# Substitutions in a minibinder against mitochondrial inner membrane protease subunit 2

The target was mitochondrial inner membrane protease subunit 2 from Rhabditomorpha, possibly a single domain of it.

Target sequence: MLRFTVRMASSACVAVTMFDVVGHPAVVTGASMAPTLEGSDARWWHRDLVWLTPWGTHKPRVGDVITFVSPREPDKIHIKRVTAVEGEIVRPKHRNELLLVPKGCCWMESDNPVNANDSNIYGPVSRGLMKNRATHVIWPPSRWQRL

Starting binder sequence: MMKLLKKIEKILEKNPKDYKKAIKKIRKELKKTKDKKDRKLIKIILEMVIEDANKNEGVKLSLKDV

All structures, and every gain, loss or tie described here, were computed rather than measured.

## I44S and V49L

The mutant combining I44S and V49L, both in binder helix 3, scored below the starting design, which remained the incumbent. I44 had rested against target P25, and V49 against target W44. The mutant could not be placed reliably on the target, so its contacts were unknown. Serine removed a hydrophobic side chain and leucine enlarged another, and either could have been responsible.

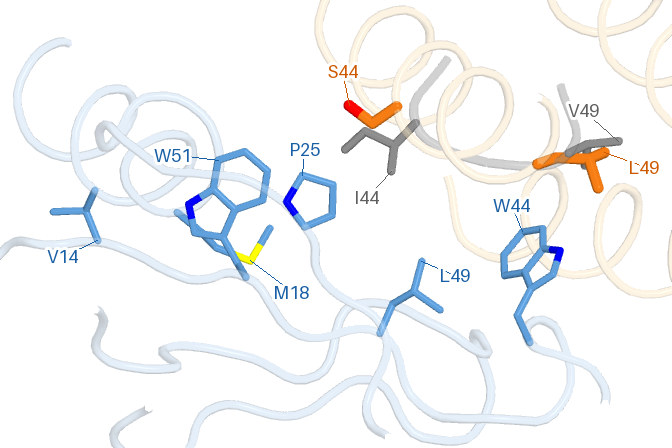
I44S and V49L near target P25, W44, L49 and W51, with old side chains in gray, new ones in orange and target residues in blue. Each close-up shows one of several predicted models, with close polar atoms joined by dashes; the text counts only contacts that most of the models share.

## K40W

K40W left predicted binding essentially unchanged and was not retained. In helix 3, the lysine had hydrogen-bonded to the backbone of target T17 and touched M18. With the binder somewhat repositioned, tryptophan lay against target V14, M18, P25 and W51. The broader nonpolar contact may have merely offset the lost hydrogen bond.

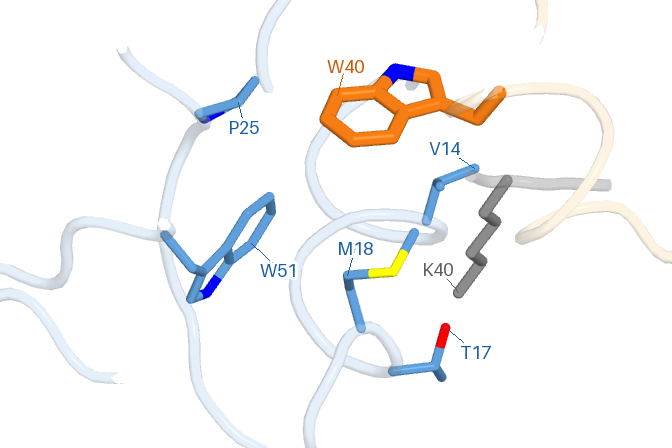
K40W with target V14, T17, M18, P25 and W51.

## L12F and E13D

With L12F and E13D in helix 1, the mutant scored above the incumbent and replaced it. Phenylalanine met target W44, W45 and W139, as leucine had, and its ring plausibly suited these aromatic neighbors better. The shorter aspartate kept the hydrogen bonds to target W45 and H46 but no longer lay against H46.

The binder also settled differently. Its E9 left target W139, reached P140 and hydrogen-bonded to S142, including the backbone, while binder I44 and M48 lost target P25 and V27, respectively. Neither substitution could be credited alone.

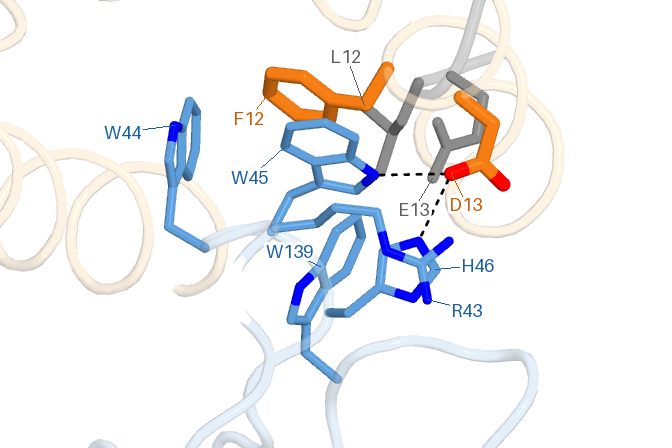
L12F and E13D with target W44, W45, H46 and W139.

## A53Q

Predicted binding was far weaker with A53Q, and the mutant was discarded. The methyl group of A53, in helix 3, had sat against target W44. With glutamine there, no dependable binding arrangement emerged, suggesting that a long polar side chain did not fit so close to the indole ring.

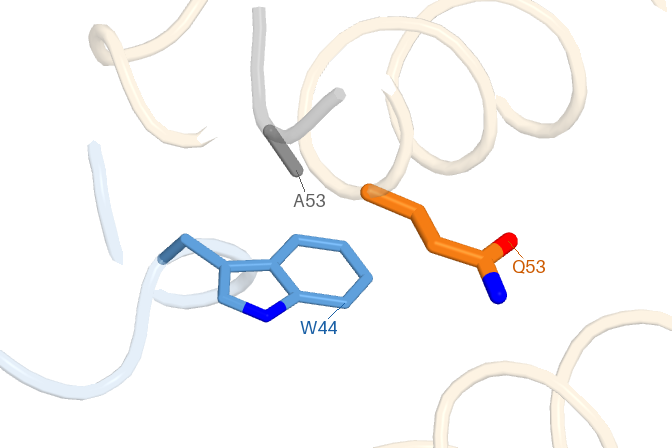
A53Q beside target W44, with the mutant superimposed on the earlier design's pose.

## K37P and D38N

Together, K37P and D38N strengthened predicted binding, and this mutant became the incumbent. Neither helix 3 position touched the target consistently before or after, so contacts did not explain the gain. Proline restricts the backbone and asparagine removed a negative charge, so an indirect effect on the binder's own conformation was possible.

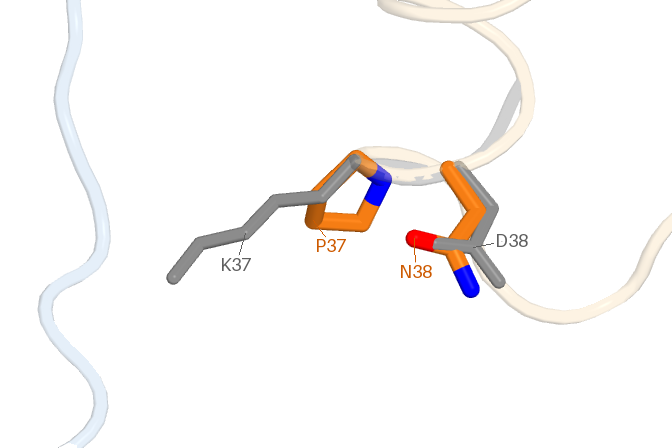
K37P and D38N, with the old binder superimposed on the new pose and no target residue near enough to be drawn.

## A53D

The A53D mutant scored far below the incumbent and was dropped. Alanine's contact with target W44 gave way to a complex too uncertain to interpret. Aspartate is shorter than glutamine but charged, and burying a carboxylate is costly. Both results implied that this position needed to be small, nonpolar or both.

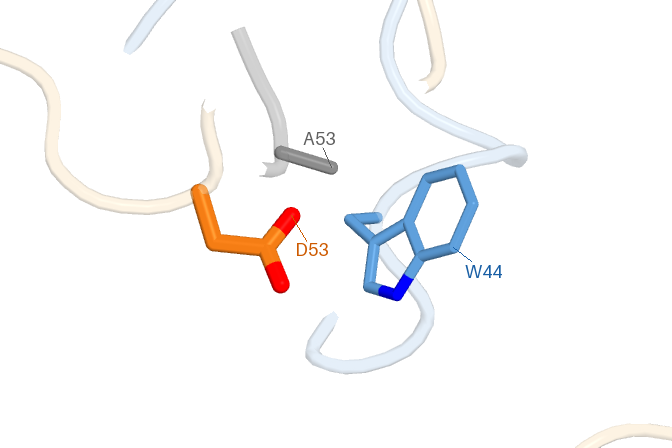
A53D beside target W44, with the mutant overlaid on the earlier design's pose.

## L61F

L61F weakened predicted binding, so leucine was kept. Either side chain reached target W44 from a loop following helix 3, but in the mutant, Y19 of binder helix 2 lost its contact with target W45. The larger ring may have disturbed neighboring packing without gaining a new partner.

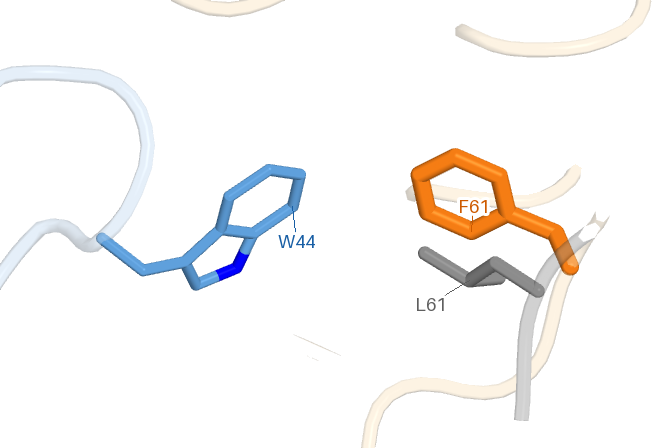
L61F with target W44.

## I45L

The I45L mutant scored below the incumbent and was not adopted. Isoleucine in helix 3 had contacted target W139. Leucine kept that contact and added target L49, but binder I8 lost its own contact with W139. Since the two side chains are isomers, branching rather than size probably mattered for the fit around this tryptophan.

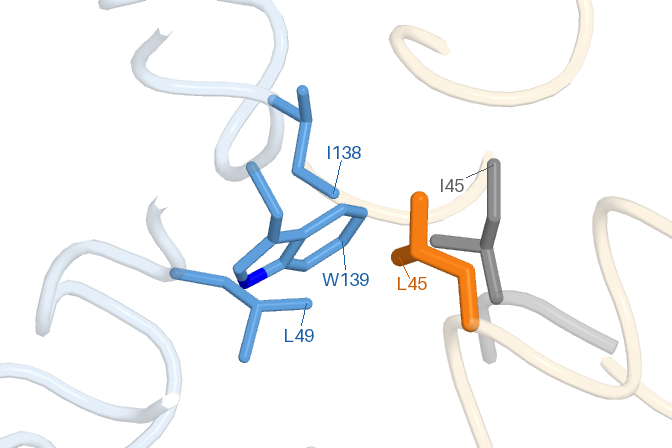
I45L with target L49, I138 and W139.

## V49M

With V49M, predicted binding was much weaker, and valine stayed. This helix 3 valine had touched target W44 and W139, and methionine reached W45 as well. The added contact did not account for the loss. A long, flexible side chain may have fitted poorly in a space suited to compact valine.

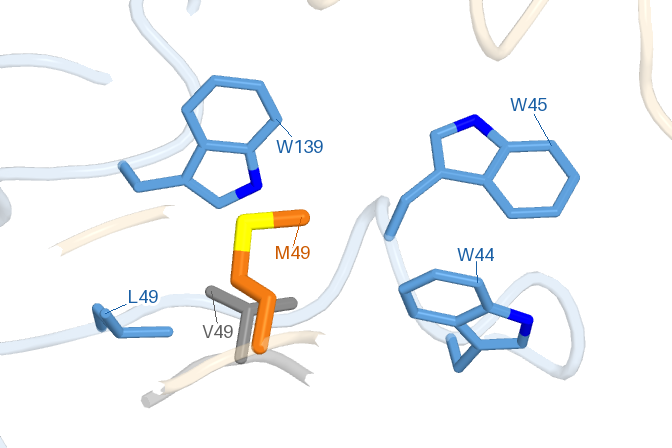
V49M with target W44, W45, L49 and W139.

## F12W and A53I

Combining F12W with A53I gave a mutant that scored far below the incumbent and was set aside. Binder F12 had contacted target W44, W45 and W139, and A53 had contacted W44, but the mutant's placement was unreliable. Both substitutions added bulk against W44, making crowding a plausible cause. The result agreed with a size limit at position 53, although F12W could also have caused it.

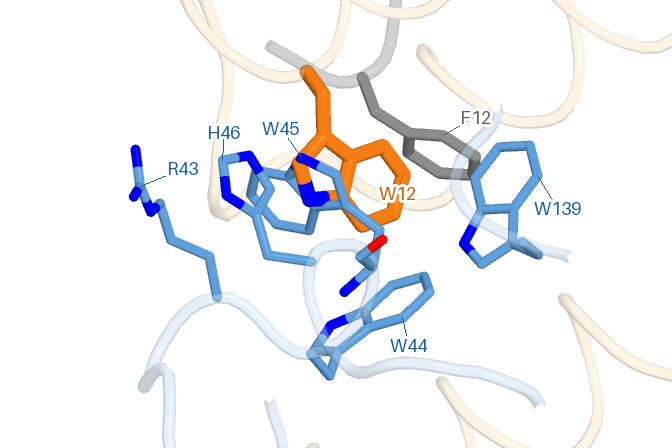
F12W among target W44, W45, H46 and W139, with the mutant superimposed on the earlier design's pose.

## L5F and L46F

Predicted binding fell sharply with L5F and L46F, and neither was carried forward. In helix 1, F5 retained leucine's contacts with target W139 and P141 and added W144. In helix 3, F46 touched target W139, as leucine had. The contacts offered no clear explanation, though the larger rings may have strained the packing between the binder's helices around W139.

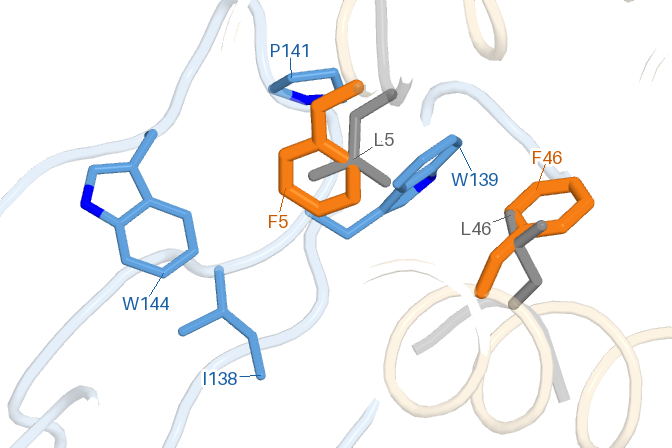
L5F and L46F with target I138, W139, P141 and W144.

## F12V and D13Q

The mutant carrying F12V and D13Q scored well below the incumbent, which was retained. Valine still touched target W44 and W45 but no longer reached W139, and glutamine lost aspartate's hydrogen bonds to target W45 and H46.

The binder moved as well. Its P16 lost target W45, L46 lost W139 and M48 lost P25, while binder E9 and M48 gained target W139 and I44 gained target L49. These new contacts apparently did not compensate for a looser hold by helix 1, though the two substitutions' effects could not be separated.

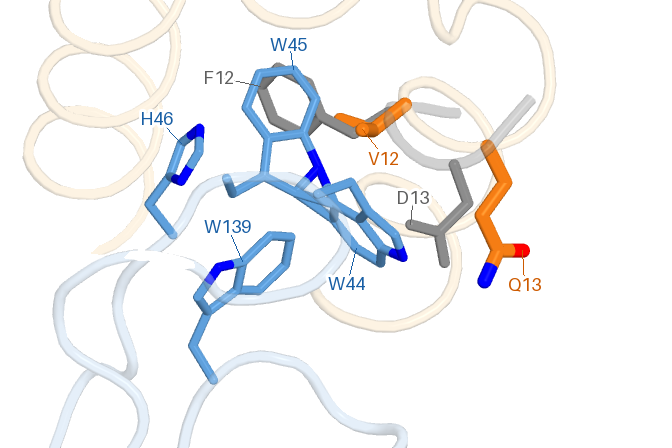
F12V and D13Q with target W44, W45, H46 and W139.

## F12Y and L46K

F12Y with L46K made predicted binding far weaker, and the pair was rejected. Binder F12 and L46 had both touched target W139, with F12 also meeting W44 and W45. No trustworthy complex was obtained for the mutant. Tyrosine added a hydroxyl and lysine a charge to a largely nonpolar region, and either might have been hard to bury.

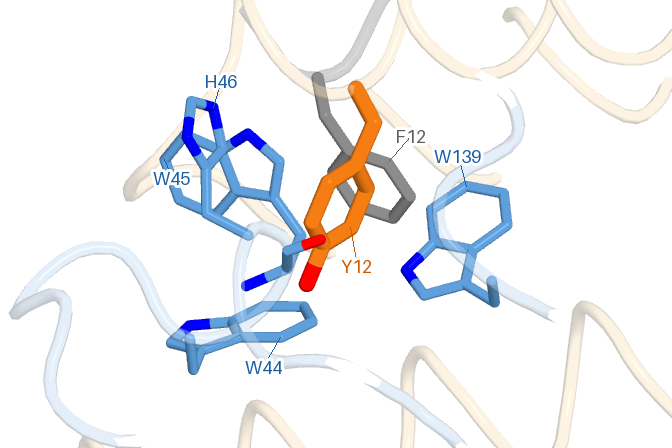
F12Y among target W44, W45, H46 and W139, with the mutant overlaid on the earlier design's pose.

## I44F

I44F scored above the incumbent and took its place. By this stage, the helix 3 isoleucine had no persistent contact with the target, whereas phenylalanine reached target P25 and W51. Aromatic rings pack well against proline and tryptophan, and the longer side chain probably bridged a gap. This was also consistent with the poorer score of the earlier mutant containing I44S.

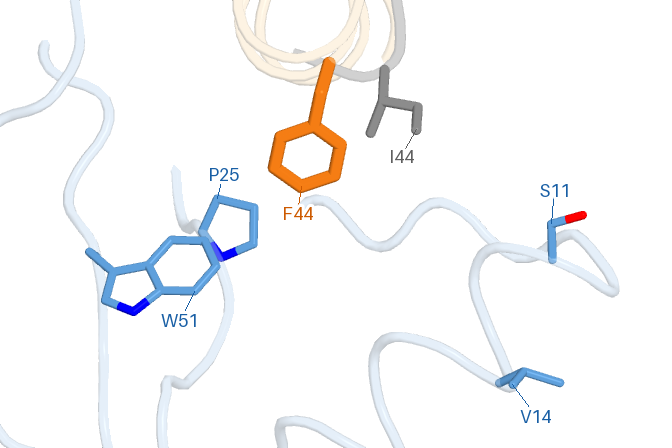
I44F with target S11, V14, P25 and W51.

## L46Q

Predicted binding was far weaker with L46Q, so the incumbent stood. Leucine had lain against target W139, and with glutamine the binder could not be positioned with any certainty. Losing this hydrophobic side chain may have damaged the interface, the binder's core or both. Because the mutants with lysine or phenylalanine here also fared badly, albeit alongside other substitutions, both aliphatic character and shape seemed to matter.

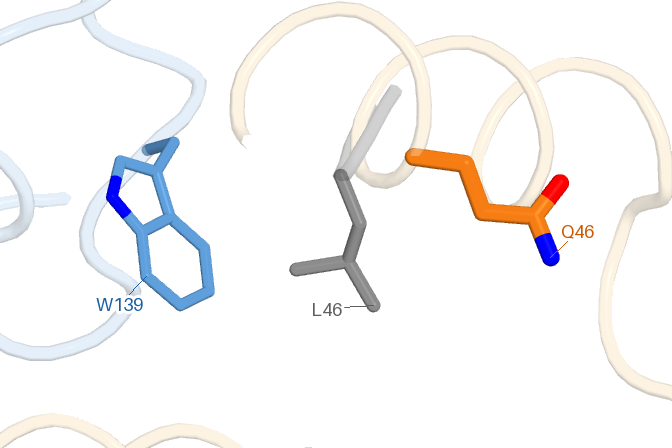
L46Q beside target W139, with the mutant superimposed on the earlier design's pose.

## I45L and V49L

The I45L and V49L mutant scored far below the incumbent and was not kept. Position 45 exchanged target W139 for P25 and L49. Position 49 kept target W139 but traded W44 for target L49, while binder I50 came into contact with W44. Helix 3 thus appeared to sit differently on the target. Every mutant that replaced I45 or V49 had scored lower, suggesting that their β-branched shapes suited this surface.

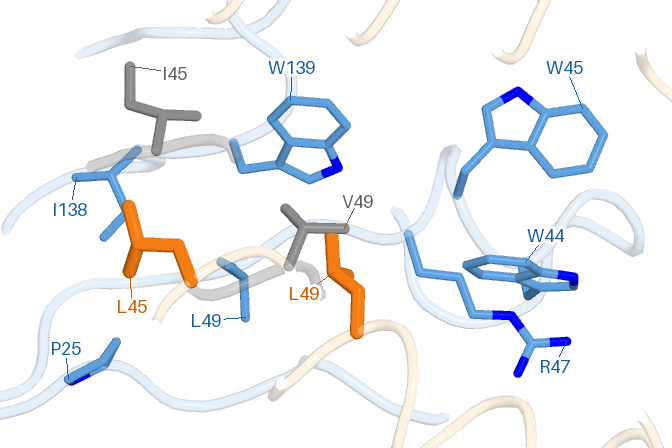
I45L and V49L with target P25, W44, L49 and W139.

## M1L

M1L weakened predicted binding, and methionine was retained. At the binder's N terminus, methionine had touched target W144, whereas leucine made no lasting contact. The longer, unbranched side chain was presumably better able to reach that ring.

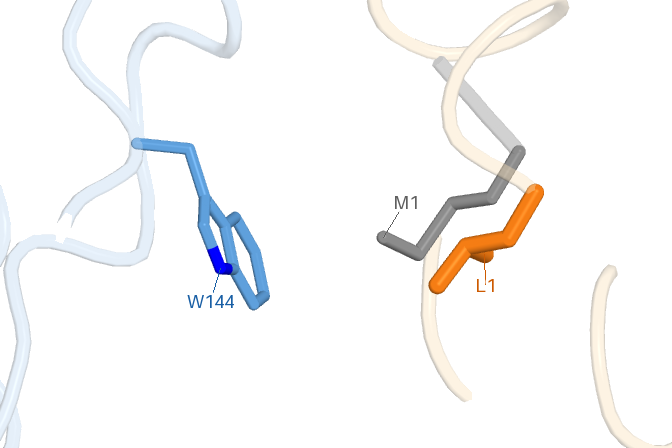
M1L with target W144.

## Final design and target preferences

The best design was the incumbent established by I44F, carrying L12F, E13D, K37P, D38N and I44F. It scored far above the starting design, and its interface was predicted with confidence.

Final binder sequence: MMKLLKKIEKIFDKNPKDYKKAIKKIRKELKKTKDKPNRKLIKFILEMVIEDANKNEGVKLSLKDV

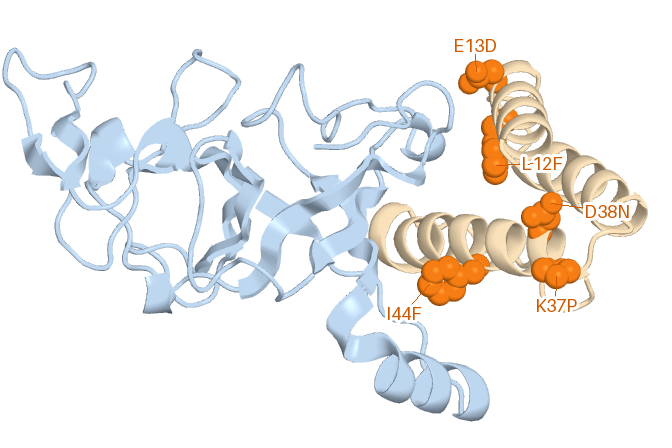
The final complex, with the target in pale blue, the binder in pale orange and side chains that differ from the start as orange spheres.

The predictions favored a closely fitted hydrophobic surface around target W44, W45 and W139. Binder F12 spanned these residues, supported by I45, L46 and V49 against W139, and by V49, A53 and L61 against W44. The preferred side chains were phenylalanine at 12, β-branched residues at 45 and 49, leucine at 46 and 61, and alanine at 53. Nearby, an aromatic residue at binder position 44 was favored against target P25 and W51, and methionine at position 1 against target W144.

Polar contacts bordered this surface. Binder D13, which was favored together with F12, hydrogen-bonded to target W45 and H46, and binder E9 to target S142. Binder D52 and E57 formed salt bridges with target R3 and R47, respectively, although neither was tested by substitution.

The predictions argued against polar side chains at binder positions 46 and 53, and against enlarging 49 or 61. Replacing F12 was also disfavored, though only in paired substitutions. Touching more target residues was not sufficient: added bulk helped most clearly where a side chain had fallen short of the target, and generally accompanied weaker predicted binding where the tryptophans were already closely covered.